# Reading a nanobody interface with a helix-turn-helix regulator

An arginine flanked by two aspartates marks this site on the target, a bacterial helix-turn-helix transcriptional regulator. The binder is a nanobody, numbered sequentially rather than by an antibody scheme. Every structure and every effect on binding here comes from computation, not experiment.

Target sequence: MNRIRDLREDRDLRQIDVSKGTGIDQKTLSNYETGKTNPDSYSIIKLAEFFQVSTDYLLGYSTISIKNHQNVINRLERIEQELSEIKKAIQNS

Starting nanobody: AVQLQASGGGFVQPGGSLRLSCAASGFDFSFYSFGWFRQAPGKEREFVSYITAYSDKTYYEDSVKGRFTISRDNSKNTVYLQMNSLRAEDTATYYCAAKYAGGPRNGRFNYWGQGTQVTVSS

The two are predicted to dock like this:
């Protein structure tokens, strides 16, 4: 149901690493991954922030991992600025 | 503001050693993996070495394996590349880069340093 194990394993992280990054106890995280318990709203938010995905994606309700439209726009603007700076550095070298 | 400052480059004779440093600021160092890349003039940038956020794994390009050692010191927010038995083909600009450990495995590196020049010549 939730994607917690998939997200952790895709990033080559151990449960203790996610525990350190989220503050969620490792045993509790293990129970979330196996479905023994469901994460509360606070844990969902912490995990979604840690993995940089939307809460809907974390819970398995969406195939689109981007949090929201404005965050995508902000990232595109930052990338455009970084590319412009790299281009200027190359041209001036 | 995020900064990755690479240093420690210079001129060295073949067989010599250099230690590169990458000082990081502006983010929580312990949550980032780090890589070293290099680019010689007229060539594409290539992977050199990588260390995971929790210092459990290190990775090396085959041509540097056994000669280069990547390490990190979380207390100094610094990543190192110890380069031994240097060869002429190691001549390049060396860049450090940082990748958030919670982000997708195949995602781009979030931040790049400006690089430090390593020249190996007799």
């Amino acid at each position: 149901m939730n994607r917690i194990r998939d997200l952790r394993e895709d990033r080559d992280l151990r449960q203790i690493d996610v525990s350190k990054g989220t503050g969620i106890d490792q045993k509790t995280l293990s129970n979330y991954e196996t479905g023994k318990t469901n994460p509360d709203s606070y844990s969902i938010i912490k995990l979604a922030e840690f993995f940089q995905v939307s809460t809907d994606y974390l819970l398995g309700y969406s195939t689109i991992s981007i949090k929201n439209h404005q965050n995508v726009i902000n990232r595109l603007e930052r990338i455009e600025q970084e590319l412009s700076e790299i281009k200027k550095a190359i041209q001036n070298s | 503001a995020v900064q990755l400052q690479a240093s420690g480059g210079g001129f060295v004779q073949p067989g010599g050693s250099l230690r590169l440093s990458c000082a990081a600021s502006g983010f929580d160092f312990s949550f980032y993996s780090f890589g070293w890349f290099r680019q010689a003039p007229g060539k594409e940038r290539e992977f050199v070495s990588y260390i995971t956020a929790y210092s459990d794994k290190t990775y090396y390009e085959d041509s540097v394996k056994g000669r280069f050692t990547i390490s990190r010191d979380n207390s100094k927010n610094t990543v190192y590349l110890q380069m031994n038995s240097l060869r002429a083909e190691d001549t390049a600009t060396y860049y450090c880069a940082a990748k958030y450990a919670g982000g997708p495995r195949n995602g781009r590196f979030n931040y790049w340093g400006q690089g430090t020049q390593v020249t190996v010549s007799s």

At the start, the nanobody's F31 in CDR1 rests against target G21. In CDR2, Y54 lies against target L13 and D17, and K57 pairs with target D12. CDR3 reaches target D10, R11, F50 and Q52. Each mutant is built on and compared with the current lead, initially this design.

## P104G

What does P104G do to binding? It is predicted to weaken it. P104 in CDR3 only brushes target R11, yet the glycine mutant cannot be placed reliably on the target. Proline's rigid ring may help hold the loop in shape.

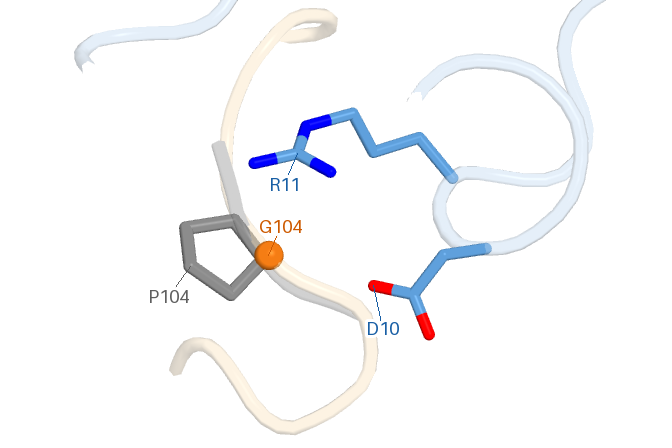
P104G beside target D10 and R11, with the old side chain gray, the new residue orange and target residues blue. Dashes in these pictures mark polar contacts in a single prediction; the text counts only contacts that most of the models share.

## Y54S

Does the Y54S mutant bind more tightly than the current lead? No, predicted binding is essentially unchanged. Serine gives up tyrosine's packing against target L13 and D17 and merely grazes D12, R14 and D17. Binder R105 gains a salt bridge to target D12, which may compensate. The mutation is not kept.

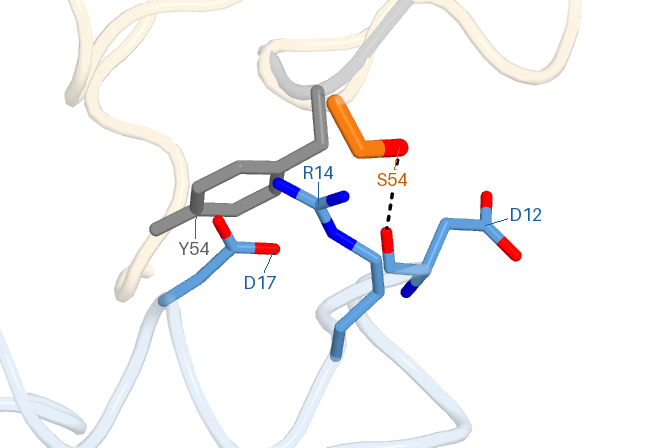
Y54S near target D12, R14 and D17, with the old binder laid onto the new pose.

## G102L

Would G102L bind better or worse than the current lead? Worse, by prediction. G102 in CDR3 hydrogen-bonds through its backbone to target R11, whereas the leucine mutant finds no dependable binding position. Such a close backbone approach probably leaves little room for a side chain.

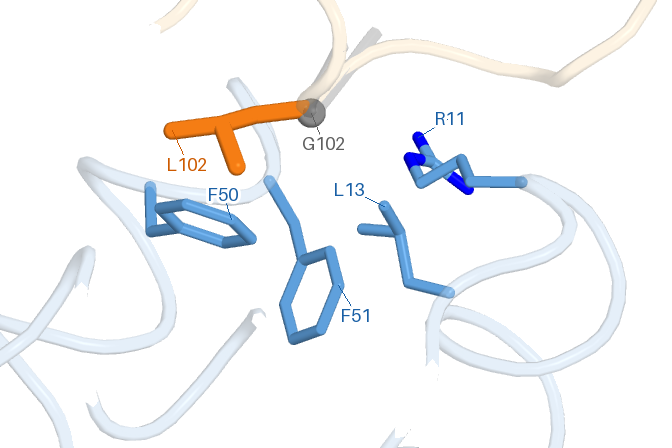
G102L laid onto the earlier pose, near target R11, L13, F50 and F51.

## Y54F+R108P

How does predicted affinity change with Y54F+R108P? It rises, and this mutant becomes the current lead. Without the hydroxyl, the ring at 54 still lies against target L13 and D17 and also meets K20, whose long carbon chain suits a nonpolar neighbor. In CDR3, R108 has no lasting contact, while P108 touches target R78. Either mutation, or both, could be responsible.

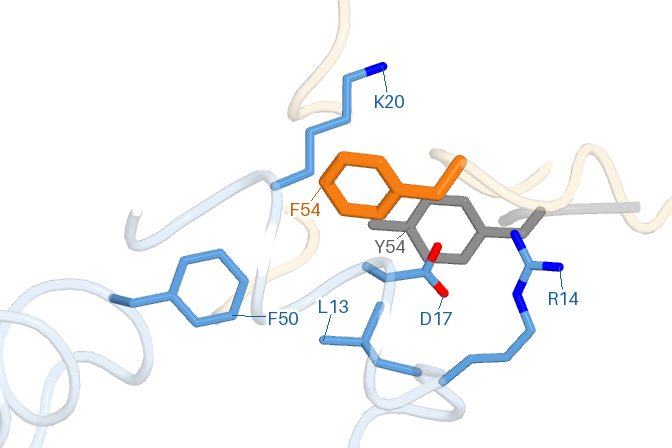
Y54F among target L13, R14, D17, K20 and F50.

## K57S

Is there any binding penalty from K57S? None is predicted, and no bonus either. Serine loses the salt bridge from CDR2 to target D12 and makes no stable contact instead, suggesting that this charge pair contributes little overall. The current lead keeps K57.

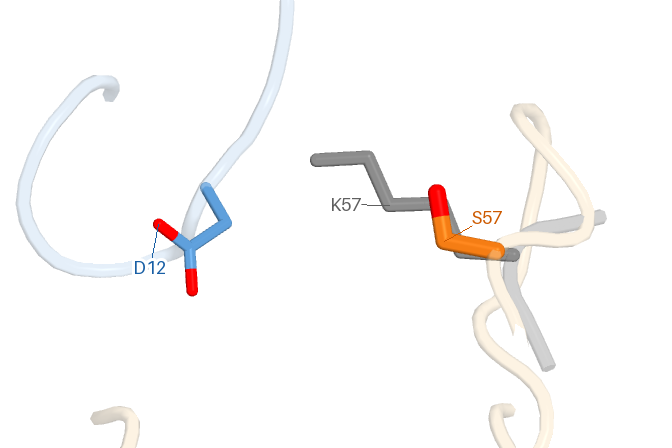
K57S beside target D12.

## F54E+F109D

What does F54E+F109D do to binding? It greatly weakens predicted binding, leaving the complex uncertain. Glutamate replaces the ring that covers target L13, D17 and K20, and may be repelled by D17. F109 in CDR3 has no regular target contact but might support the loop. The two effects cannot be separated.

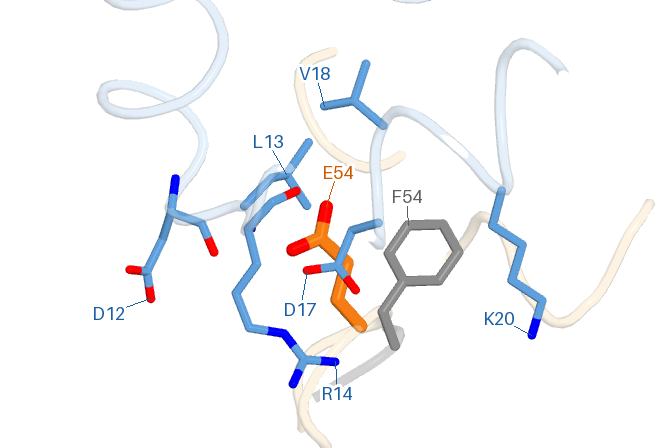
F54E laid onto the earlier pose, near target L13, D17 and K20.

## S30E

Does the S30E mutant bind more tightly than the current lead? Yes, it is predicted to. S30 in CDR1 makes no persistent contact, while the longer, negatively charged glutamate forms a salt bridge with target K20, the likely source of the gain. S30E is carried forward.

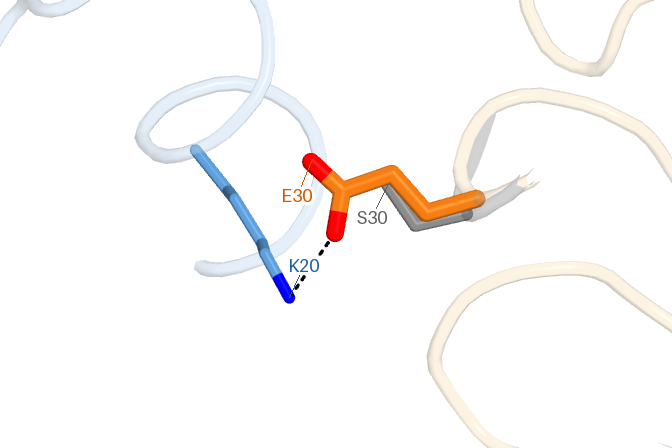
S30E beside target K20.

## G102M

Would G102M bind better or worse than the current lead? Far worse, as modelled. Glycine's backbone bond to target R11 gives way to a complex with no trustworthy arrangement. Methionine is more flexible than leucine but apparently still too bulky.

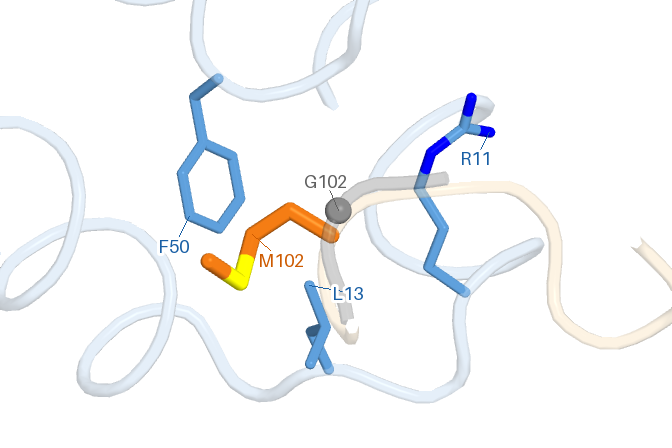
G102M laid onto the earlier pose, near target R11, L13 and F50.

## Y100Q

What happens to predicted affinity with Y100Q? It falls sharply. Y100 in CDR3 hydrogen-bonds to the backbone of target F50 and presses against F50 and Q52. Glutamine offers only a hydrogen bond to Q52. Binder Y59 gains a hydrogen bond to target D12 and binder P104 settles against target R11, but these seem a poor substitute for tyrosine's ring and hydroxyl.

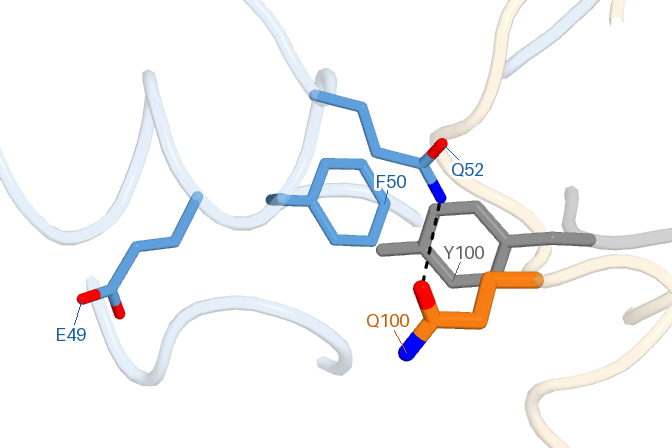
Y100Q beside target E49, F50 and Q52.

## S55D

Does S55D carry a binding penalty? The prediction shows neither penalty nor bonus. Serine and aspartate at this CDR2 position both just skim target R14, and no salt bridge forms despite the opposite charges. The current lead is unchanged.

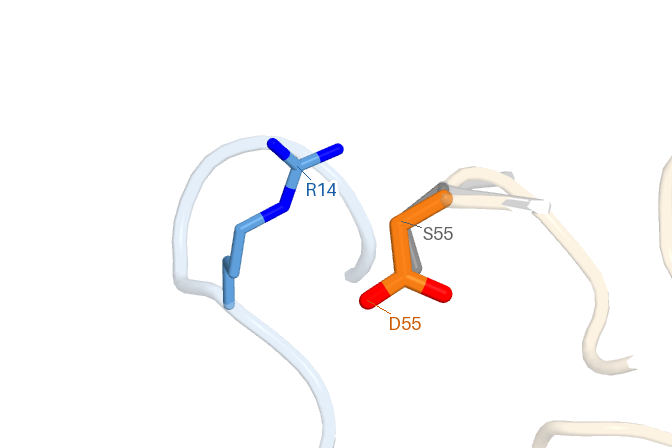
S55D beside target R14.

## F54K+G102Y

What does F54K+G102Y do to binding? It is expected to weaken it severely, and no convincing placement emerges. Lysine puts a charge where the ring meets target L13, D17 and K20, and tyrosine adds bulk where glycine bonds to target R11. The earlier mutants at 102 suggest G102Y could be harmful alone, but its share is unknown.

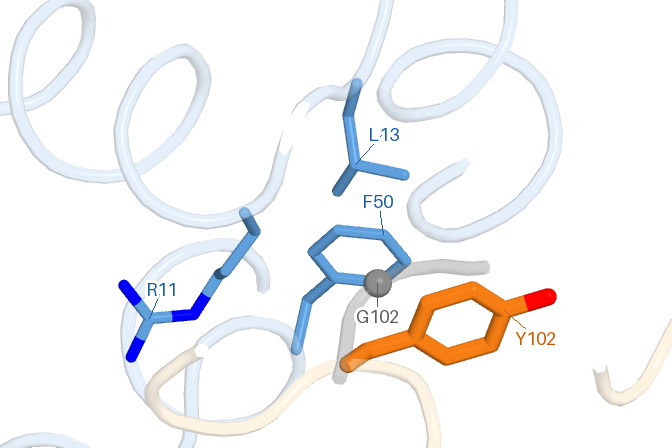
G102Y near target R11, L13 and F50.

## F54V+Y100M

Would F54V+Y100M bind better or worse than the current lead? Much worse, by prediction, with the binding geometry unresolved. Both replacements are hydrophobic, but valine has less reach toward target L13, D17 and K20, and methionine lacks a hydroxyl for the backbone of target F50. Hydrophobicity alone seems insufficient at one or both positions.

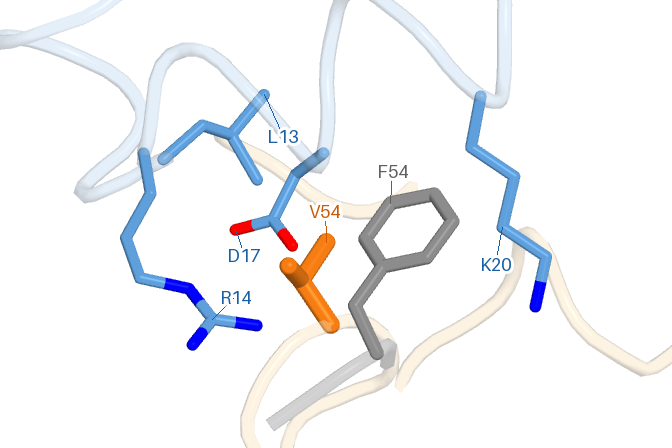
F54V laid onto the earlier pose, near target L13, R14, D17 and K20.

## G103R

How does predicted affinity respond to G103R? It falls. In this comparison, glycine and arginine at this CDR3 position both touch target R11 and Q52 only lightly. Binder P104 comes to rest on R11, and binder R105 now bonds to the backbone of target D10 through its own backbone instead of its side chain. These shifts do not clearly explain the loss.

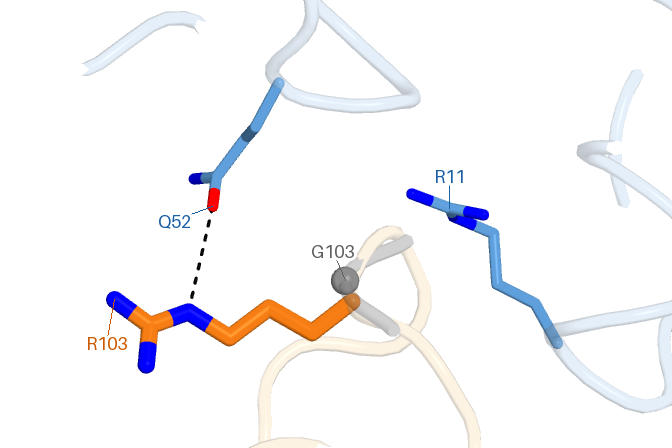
G103R near target R11 and Q52.

## S55Q

Is there a binding penalty from S55Q? None; the prediction is a bonus, and this mutant becomes the current lead. Where serine only grazes target R14, glutamine lies against it. Since the shorter aspartate makes no notable difference, reach may matter more here than charge.

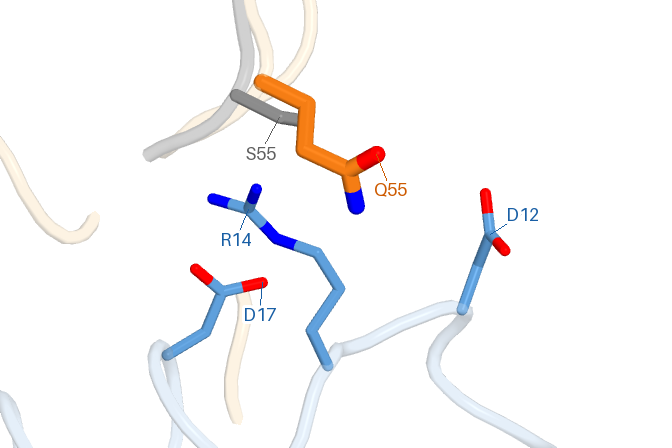
S55Q beside target D12, R14 and D17.

## F54D

What does F54D do to binding? It weakens predicted binding drastically. The ring against target L13, D17 and K20 is gone, and the mutant cannot be positioned with confidence. Serine is tolerated here in the starting design, so the likelier problem is a negative charge beside L13 and D17, beyond the loss of the ring.

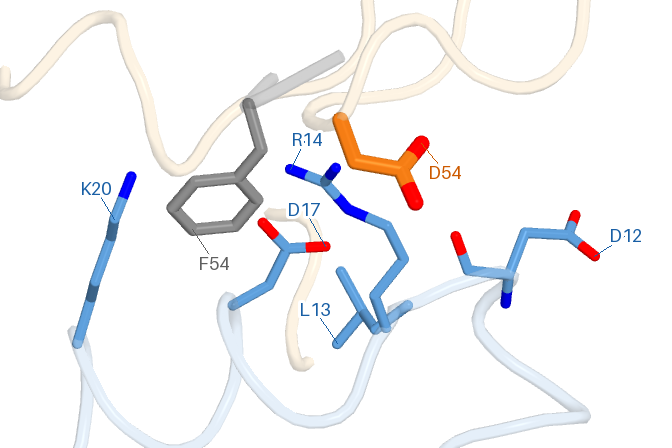
F54D laid onto the earlier pose is not implied here; the view shows the mutation near target L13, D17 and K20.

## Q55N+R105Y

Does the Q55N+R105Y mutant bind more tightly than the current lead? No, computed binding is far weaker. The shorter asparagine leaves target R14 and only brushes D12. In CDR3, R105 rests against target D10, which tyrosine hardly reaches. Losing a positive charge near that acidic residue may also matter, though neither mutation is isolated.

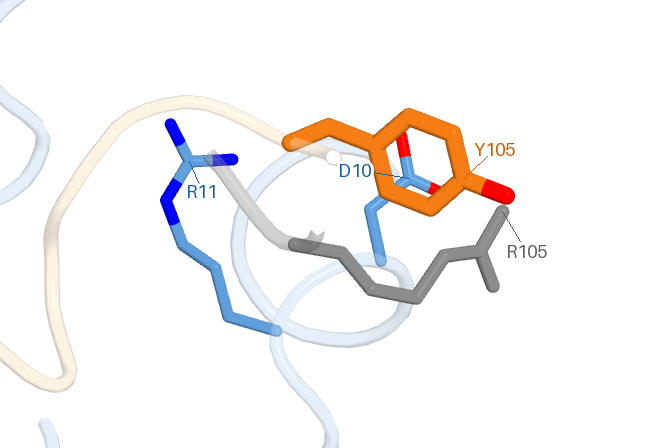
R105Y, in the Q55N+R105Y mutant, beside target D10 and R11.

## Q55G+R105Y

Would Q55G+R105Y bind better or worse than the current lead? Far worse, the prediction says. Glycine gives up the contact with target R14, and tyrosine trades arginine's packing against target D10 for faint touches on D10 and R11. R105Y is the common suspect in these paired mutants, but both also remove the favorable Q55.

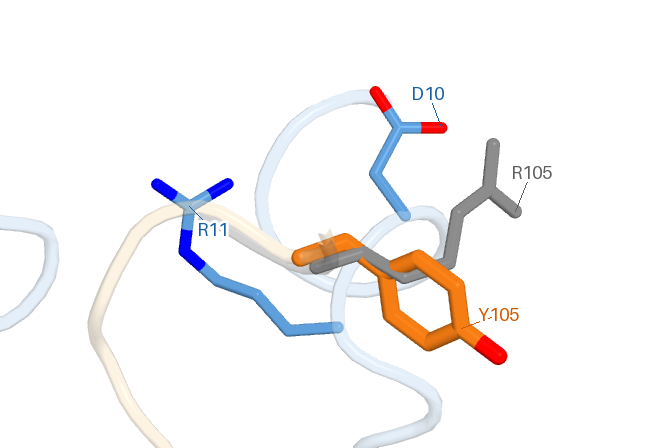
R105Y, in the Q55G+R105Y mutant, beside target D10 and R11.

## G103K

How does predicted affinity change with G103K? It drops. Lysine hydrogen-bonds to target Q52 and lies against it, but glycine's backbone bond to target R11 is lost. As with G103R, binder P104 leans on R11 and binder R105 bonds backbone to backbone with target D10. A long, positive side chain may push the loop into a less favorable shape despite the added contacts.

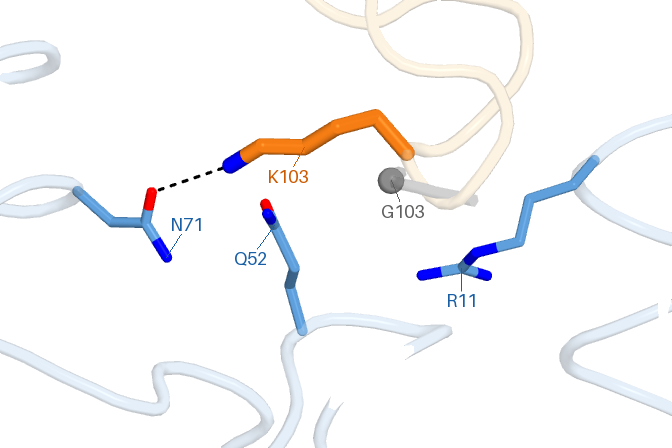
G103K near target R11, Q52 and N71, with the old binder laid onto the new pose.

## What does this target want from a binder?

The best design of the series carries S30E+Y54F+S55Q+R108P. It is predicted to bind far better than the start, and its interface is modelled with confidence.

Final sequence: AVQLQASGGGFVQPGGSLRLSCAASGFDFEFYSFGWFRQAPGKEREFVSYITAFQDKTYYEDSVKGRFTISRDNSKNTVYLQMNSLRAEDTATYYCAAKYAGGPRNGPFNYWGQGTQVTVSS

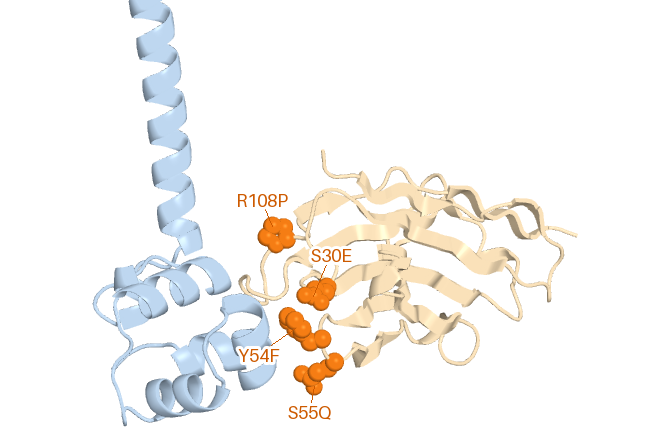
The whole final complex, with the target pale blue, the binder pale orange and the side chains that differ from the start as orange spheres.

In CDR3, the predictions favor tyrosine at 100, for packing and hydrogen bonding at target F50, and glycines at 102 and 103, whose backbones bond to target R11. They also favor proline at 104 and probably arginine at 105, against target D10.

In CDR1 and CDR2, they favor glutamate at 30 to pair with target K20, glutamine at 55 to reach target R14, and an uncharged residue at 54, where phenylalanine covers target L13, D17 and K20. The gain from Y54F cannot be separated from R108P. Binder F31 rests against target K20, G21 and F50 but is untested, while the salt bridge from binder K57 appears dispensable.

The predictions disfavor bulky side chains at 102, long positive ones at 103, glycine at 104, negative charge at 54 and loss of the tyrosine at 100.